User: The target is a response regulator transcription factor from Myxococcota.

Target sequence: MVEVRRARVALVDDHPLFRQGLAVALRREDDLEVVGDVGSAAEALELASQVAIDIAVVDVLMPTTSGISLASELHERQPGCKVLGLSVIDDPGLIADMFRAHACGFASKTQEVSEILDAIRQVLGGLRYLPPRVSRDAVEAELATTPSHPMERLTRREREVFELLIRGNSNDEVATKLFISRRTVETHRQRIMRKLSAHSLAQMQRVAARYGGLEH

Starting minibinder sequence: SAMERFRARLIEFLRRNFAQQFELLDILIEDAGLDVSDRDLQEIRDEGDRDYRSGVAAIRRVRTRAEGNRLAARLISEVQERLGRFFERQKARQ

Predicted complex (target, then binder):
Amino acid sequence: MVEVRRARVALVDDHPLFRQGLAVALRREDDLEVVGDVGSAAEALELASQVAIDIAVVDVLMPTTSGISLASELHERQPGCKVLGLSVIDDPGLIADMFRAHACGFASKTQEVSEILDAIRQVLGGLRYLPPRVSRDAVEAELATTPSHPMERLTRREREVFELLIRGNSNDEVATKLFISRRTVETHRQRIMRKLSAHSLAQMQRVAARYGGLEH
Amino acid sequence: SAMERFRARLIEFLRRNFAQQFELLDILIEDAGLDVSDRDLQEIRDEGDRDYRSGVAAIRRVRTRAEGNRLAARLISEVQERLGRFFERQKARQ
Repeated sequence: MVEVRRARVALVDDHPLFRQGLAVALRREDDLEVVGDVGSAAEALELASQVAIDIAVVDVLMPTTSGISLASELHERQPGCKVLGLSVIDDPGLIADMFRAHACGFASKTQEVSEILDAIRQVLGGLRYLPPRVSRDAVEAELATTPSHPMERLTRREREVFELLIRGNSNDEVATKLFISRRTVETHRQRIMRKLSAHSLAQMQRVAARYGGLEH
Repeated sequence: SAMERFRARLIEFLRRNFAQQFELLDILIEDAGLDVSDRDLQEIRDEGDRDYRSGVAAIRRVRTRAEGNRLAARLISEVQERLGRFFERQKARQ
């Protein structure tokens, strides 16, 4: 008798209904085994220290740690662990950042469960998966530009200004806290906006949430 | 206009997200072996339909992208909590 060998799947998502439902769907598949379903990056790394993982399905936009950072860390700790990113946002730049972090595929959380299962199988089979609505050319174009992490483009002073602004400080409050003029704060603000391609506070906050700068 | 295209994208996102949440609920009910009446299933789906239609109407009235994004996030969270509570109530009845 030939025994079936199952691929070991880890799920990392802080949304309980989605995580639990997807885990059930995975357990029904003869070729897949759920070795853990966890709600945080820290729990995922602990799991990886205890069991071998063939593929980790990782929510890219988690509140406390980005899935981009987790993908890099999983790759470093278990080079055989493939990563499939999941997100409601399927922006080509975000996808490229996941691939730079050694993710092997990217799927949308709005795809049907069967499509997510197909993505898992394609990645396990060595294919780089992308959602049907995402332009492969657009993702390749983002990869070709080889940009540093967006937050790395900021100088130390710009990073200090950025962090205060995203917490809701006014220009005056930033100037007071950093012991610089309001004019200097506005100059930094304009440079930050240009470097991040973020033209509002909300856009700056999304950059921070994507790339791990915003705690609350 | 750009704002009309934004609203249309939010509405489509909401539709797909609600559909996926109900798919996951169905998977959880089946896996747990719960005996959920057709009436209870229809009631939660009717509530979801009402939430969706109300959410669409509200999205059509948003004036900024920030307002729209906050509204969509709230609507998704509310449906997720409602379906989670429904699932737990059905478990308790068994």

Expert: Every structure and outcome here is a computed prediction, with no laboratory measurement behind it.

User: True or false: changing the binder's glutamine 80 to methionine strengthens binding.

Expert: False; predicted binding gets weaker. Gln80, on the binder's third helix, rests against target His15 and Leu17. Met80 cannot be placed with confidence, so the contacts leave the loss unexplained. The starting sequence remains the working design.

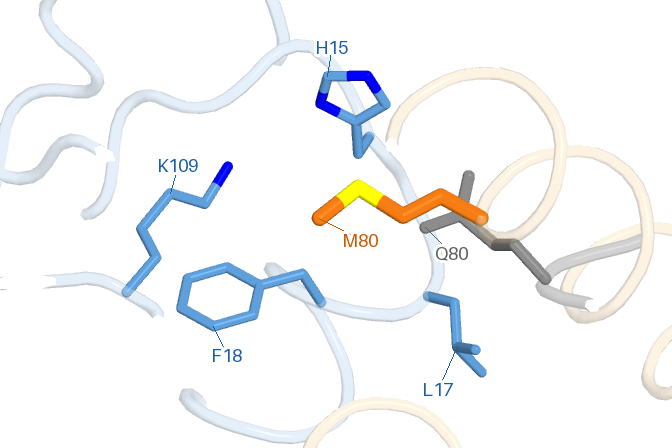
Glutamine 80 to methionine, with the old side chain in gray, the new in orange, and target His15, Leu17, Phe18 and Lys109 in blue. Only one of the repeated predictions is pictured each time, with dashes for its possible hydrogen bonds; some don't hold up in repeat predictions, and the text doesn't count them.

User: After phenylalanine 13 to lysine, does the binder bind more or less avidly?

Expert: Far more avidly, the prediction suggests. Phe13, on the first helix, lies against target Val88, whereas Lys13 forms a salt bridge with target Asp90 and touches Thr110. Binder Asn17 also gains a hydrogen bond to the target's Lys109 backbone, while binder Leu24 and Asn69 reach target Val113 and Ile89, respectively. A positive charge probably suits this acidic loop better than an aromatic ring. Lys13 joins the working design.

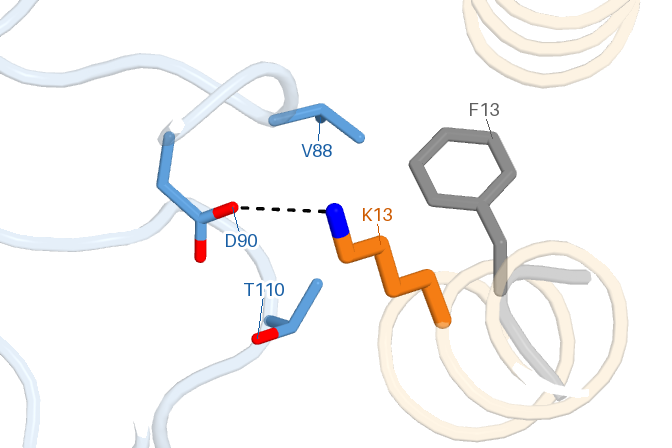
Phenylalanine 13 to lysine, beside target Val88, Asp90 and Thr110.

User: Does the glutamate 23 to leucine variant outperform the working design at binding?

Expert: No, it is predicted to underperform. Glu23, on the first helix, touches target Val113 and hydrogen-bonds to its backbone. Leucine's side chain cannot make that bond and finds no lasting contact, which may explain the loss. Binder Leu24 also loses touch with Val113. Glu23 stays.

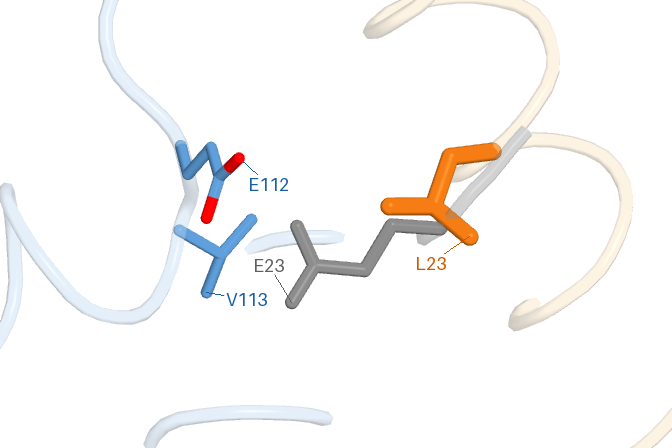
Glutamate 23 to leucine, near target Glu112 and Val113.

User: Comment on whether aspartate 31 to glutamine favours or disfavours binding.

Expert: It strongly disfavours predicted binding. In the working design, first-helix Asp31 touches target Val24 and forms a salt bridge with Arg28. Neutral glutamine keeps only the Val24 contact, so the lost charge pairing is the likely cause. Asp31 is retained.

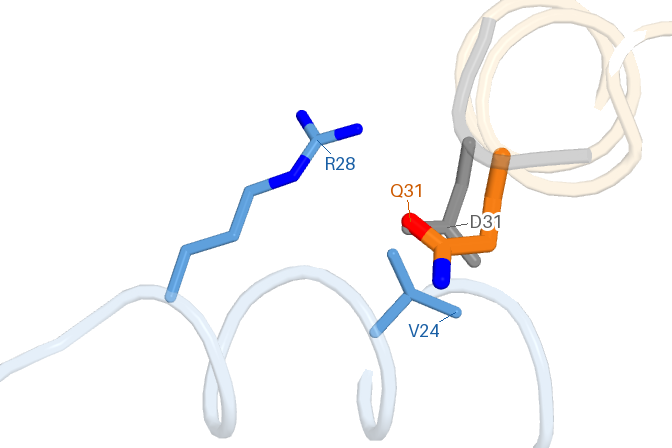
Aspartate 31 to glutamine, with target Val24 and Arg28.

User: Is binding better after alanine 66 to histidine, glutamine 80 to methionine and leucine 83 to glutamate, or not?

Expert: Not better; it is modelled as worse. All three sit on the third helix, where position 66 has no stable target contact either way. Met80 keeps target His15 but loses Leu17, and Glu83 only grazes that leucine, which binder Leu83 had covered. Poorer packing around this hydrophobic residue may be responsible, though the replacements' shares are unclear. None is kept.

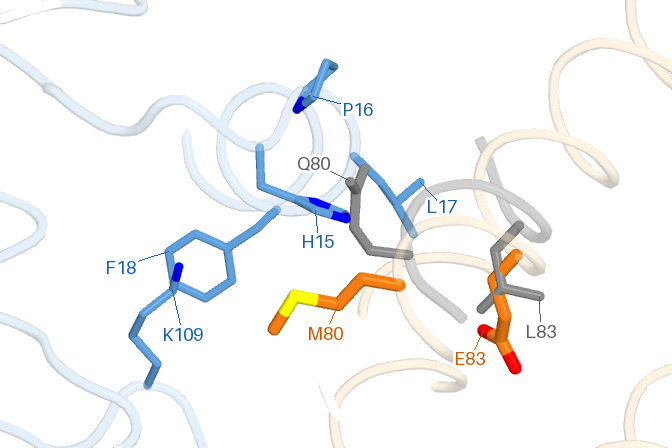
Glutamine 80 to methionine and leucine 83 to glutamate, near target His15, Pro16 and Leu17.

User: True or false: glycine 84 to methionine strengthens binding.

Expert: True, computed binding improves greatly. Gly84, on the third helix, makes no consistent target contact, while methionine reaches target Pro16 and Leu17. Its long, nonpolar side chain plausibly covers surface that glycine leaves exposed. Nearby contacts shift too, with binder Gln21 meeting Leu17 as binder Leu28 leaves it. Met84 is carried forward.

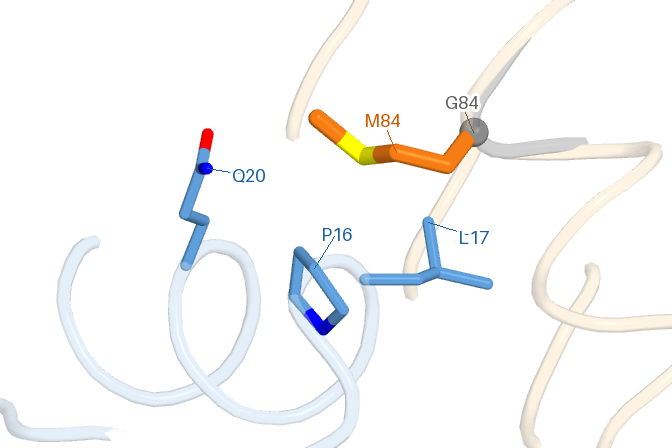
Glycine 84 to methionine, beside target Pro16, Leu17 and Gln20.

User: After isoleucine 27 to valine, is the target bound more or less avidly?

Expert: Much less avidly, by the prediction. Ile27, on the first helix, spans target Val24 and Val113. Valine, one carbon smaller, reaches only Val24, and binder Glu23 loses its hydrogen bond to the Val113 backbone. Isoleucine's extra reach seems to hold this patch together, and it stays.

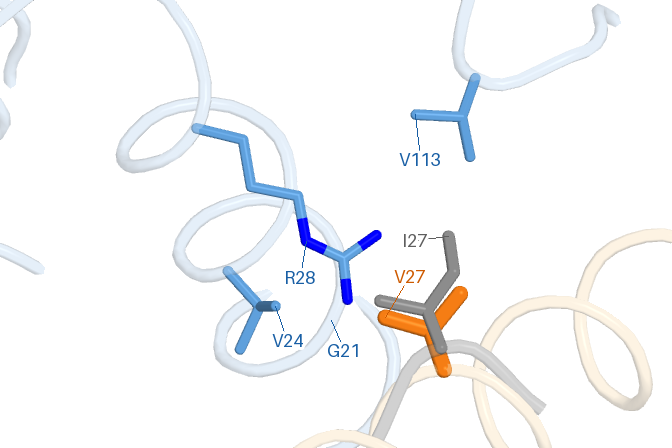
Isoleucine 27 to valine, with target Gly21, Val24, Arg28 and Val113.

User: Does the variant with glutamine 20 to leucine, leucine 25 to phenylalanine and leucine 28 to lysine outperform the working design?

Expert: No, they are predicted to perform alike. On the first helix, Leu20 gives up a hydrogen bond to the target's Gln111 backbone but adds packing against Glu112, Val113 and Ile116. Binder position 25 only brushes target Leu17 either way. Lys28 adds contact with Leu17 and a hydrogen bond to the target's Gln20, while binder Gln21 loses Leu17. Gains and losses may cancel, and the working design is unchanged.

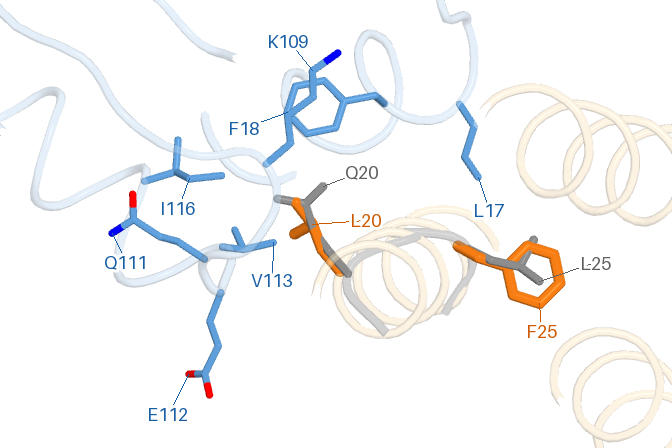
Glutamine 20 to leucine and leucine 25 to phenylalanine, with target Leu17, Phe18, Gln111 and Val113.

User: Do arginine 16 to glutamate, glutamine 20 to glutamate and arginine 65 to lysine together favour or disfavour binding?

Expert: They disfavour modelled binding. On the first helix, Glu16 turns a like-charge encounter with target Arg133 into a salt bridge. However, binder Glu20 leaves target Phe18, Lys109 and Gln111 for Glu112 and the Val113 backbone, and third-helix Lys65 loses arginine's faint contact with target Asp91. Placing an acid beside Glu112 might outweigh the new bridge, but no replacement is tested alone. All are dropped.

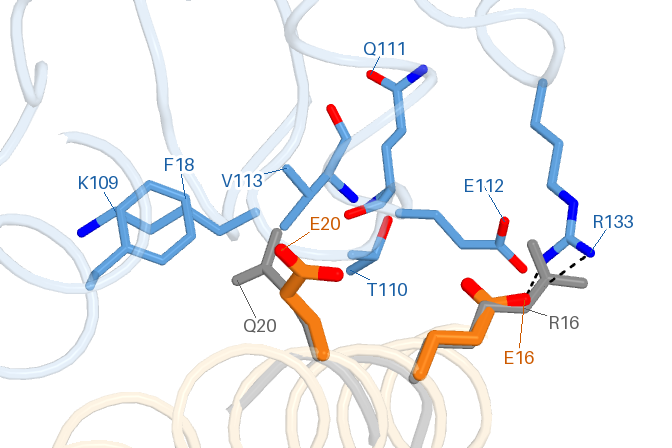
Glutamine 20 to glutamate and arginine 16 to glutamate, with target Phe18, Thr110, Glu112 and Arg133.

User: Is binding better after isoleucine 76 to tryptophan, or not?

Expert: No, it is expected to be worse. Ile76, on the third helix, touches target Val88, and tryptophan adds His15, Phe18 and Lys109. Yet binder Asn17 loses both its Val88 contact and its bond to the Lys109 backbone, which binder Gln20 now bonds instead. The large ring may crowd its neighbours, so extra contacts need not help. Ile76 stays.

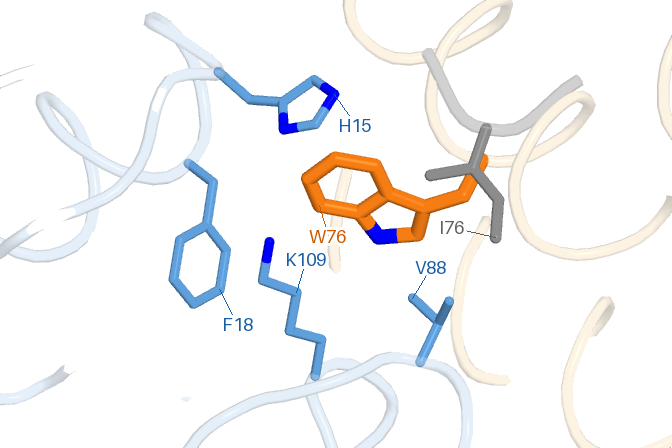
Isoleucine 76 to tryptophan, among target His15, Phe18, Val88 and Lys109.

User: True or false: combining aspartate 31 to tryptophan, isoleucine 76 to methionine and methionine 84 to threonine strengthens binding.

Expert: False; predicted binding gets far weaker. Trp31 still touches target Val24 but loses the Arg28 salt bridge, and Met76 preserves contact with target Val88. The short Thr84 loses target Pro16 and scarcely reaches Leu17. The losses at 31 and 84 both echo earlier variants, though neither can be singled out. The set is not kept.

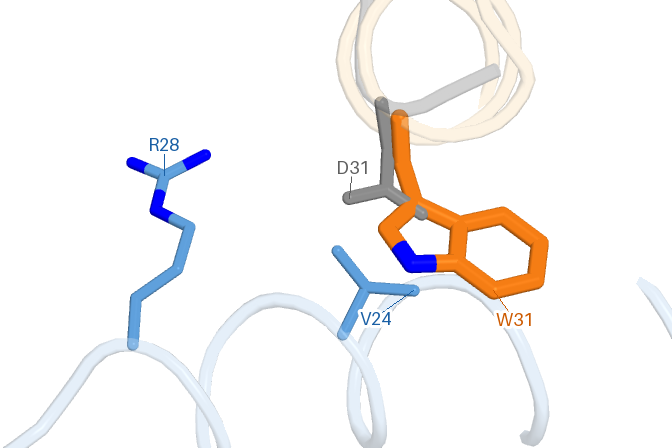
Aspartate 31 to tryptophan, beside target Val24 and Arg28.

User: After glutamate 23 to arginine, isoleucine 76 to serine and methionine 84 to tyrosine, does the binder bind more or less avidly?

Expert: Apparently neither; computed binding looks unchanged. Arg23 loses its hold on target Val113, and Ser76 only skims target Val88. Tyr84 keeps target Pro16 and Leu17 and adds packing and a hydrogen bond with target Gln20, while binder Asn69 gains a bond to target Asp91. These additions may offset the losses. The working design stands.

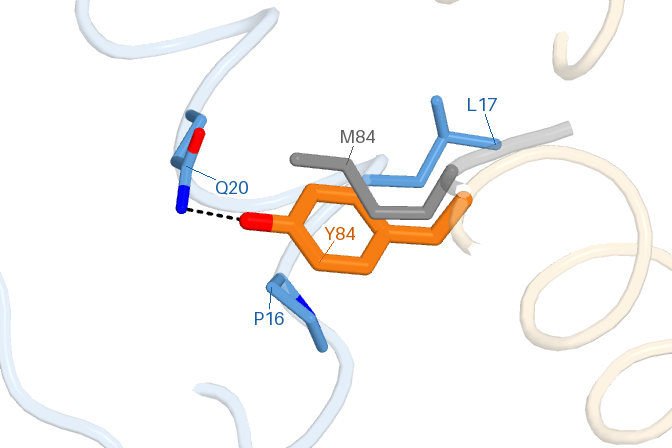
Methionine 84 to tyrosine, with target Pro16, Leu17 and Gln20.

User: Does the methionine 84 to alanine variant outperform the working design?

Expert: No, it underperforms in the prediction. Alanine's methyl group misses target Pro16 and hardly meets Leu17, both of which methionine covers. Binder Gln21 also loses Leu17, although binder Leu28 regains it. This supports the idea that position 84 needs reach, and Met84 remains.

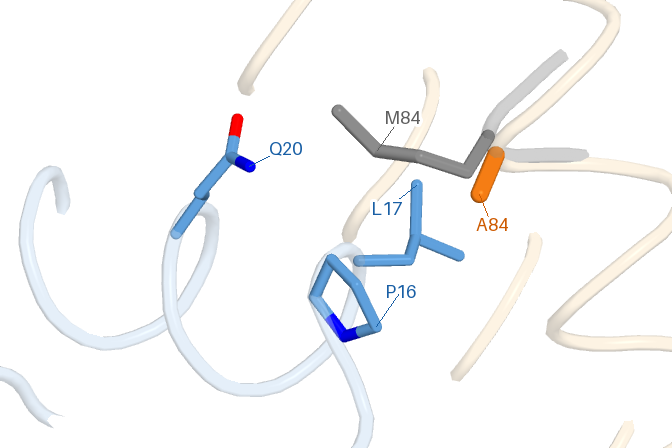
Methionine 84 to alanine, near target Pro16, Leu17 and Gln20.

User: Comment on whether glutamine 20 to valine, alanine 72 to leucine and isoleucine 76 to alanine together favour or disfavour binding.

Expert: They favour predicted binding. Val20 lies against target Gln111 and Glu112, giving up glutamine's backbone hydrogen bond and its contacts with Phe18 and Lys109. On the third helix, Leu72 reaches target Val88 and Ile89 where alanine had no regular contact, and Ala76 still touches Val88. Binder Gln21 gains target Phe18, and binder Asn69 bonds to target Asp91. Better nonpolar coverage of the Val88 loop is a plausible reason, but the credit belongs to the set. All three enter the working design.

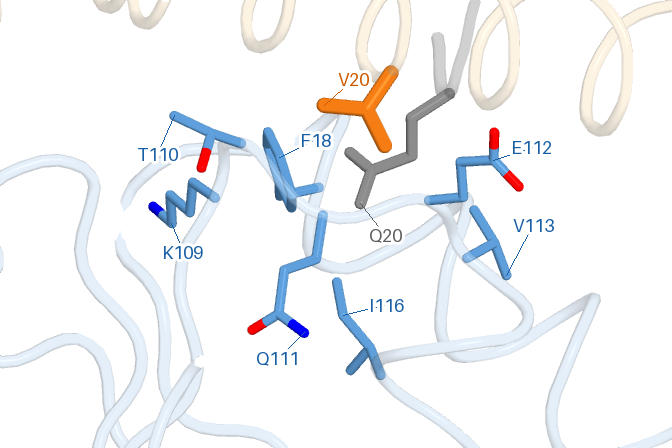
Glutamine 20 to valine, with target Phe18, Lys109, Gln111 and Glu112.

User: Is binding better after leucine 24 to valine, or not?

Expert: Not better; it is essentially unchanged in the model. Leu24, on the first helix, touches target Leu17, Phe18, Gly21 and Val113, and valine keeps Leu17 and Phe18. Binder Gln21 loses those same residues, while binder Leu28 picks up Leu17. The contacts do not readily explain why this costs so little. Leu24 is retained.

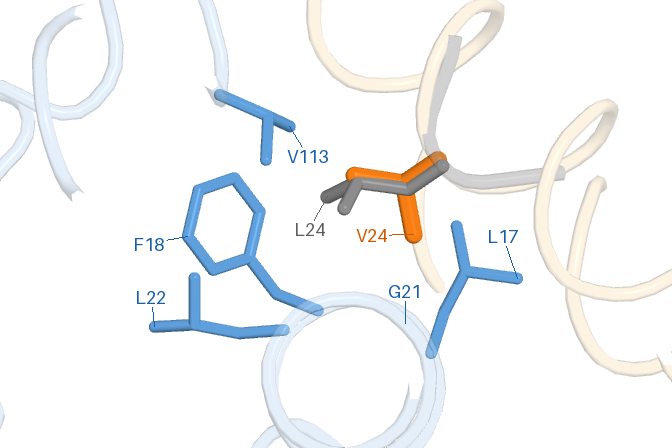
Leucine 24 to valine, among target Leu17, Phe18, Gly21 and Val113.

User: True or false: methionine 84 to tryptophan strengthens binding.

Expert: False; predicted binding is about the same. Tryptophan keeps target Pro16 and Leu17 and extends to target Gln20. Binder Leu25 and Leu28 gain contact with Leu17 as binder Leu24 loses it. Once this patch is covered, more bulk seems to add little, and Met84 stays.

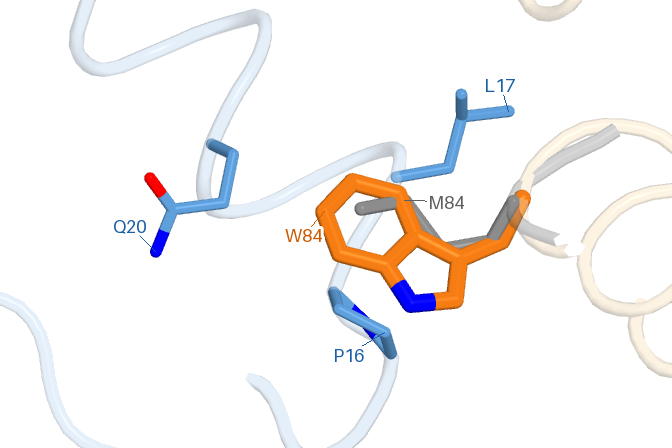
Methionine 84 to tryptophan, beside target Pro16, Leu17 and Gln20.

User: Which design is best overall?

Expert: The one carrying Lys13, Val20, Leu72, Ala76 and Met84. It is predicted to bind far better than the start, with a confidently modelled interface.

Its sequence is: SAMERFRARLIEKLRRNFAVQFELLDILIEDAGLDVSDRDLQEIRDEGDRDYRSGVAAIRRVRTRAEGNRLLARLASEVQERLMRFFERQKARQ

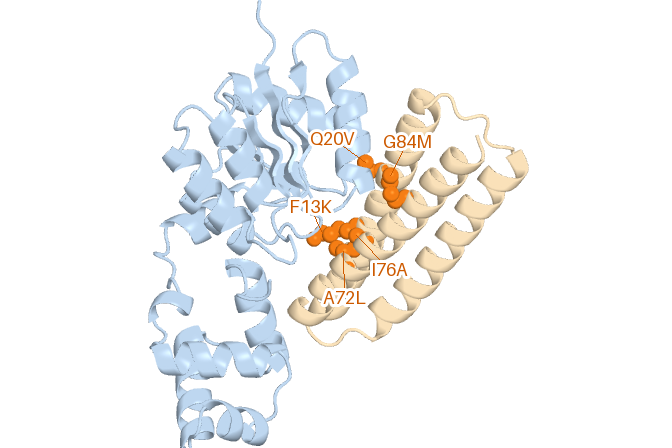
The whole final complex, with the target in pale blue, the binder in pale orange and side chains that differ from the start as orange spheres.

User: What does this target want from a binder?

Expert: The predictions favour nonpolar packing from the binder's first and third helices, flanked by matching charges. On the first helix, they favour lysine at 13 facing target Asp90, glutamate at 23 for the target's Val113 backbone, and isoleucine at 27 spanning target Val24 and Val113. Acidic residues suit the area around target Arg28: aspartate is preferred at 31, although binder Glu30 makes that salt bridge in the final model.

On the third helix, they favour Gln80 and Leu83 against target Leu17, and a large side chain at 84 over target Pro16 and Leu17, where methionine and tryptophan perform alike. Leu72 and Ala76 by the target's Val88 loop are favoured as a set with binder Val20.

The predictions argue against small residues at 84, valine at 27, leucine at 23, methionine at 80, tryptophan at 76 and removing the charge at 31. They also suggest judging any new contact alongside the ones it displaces.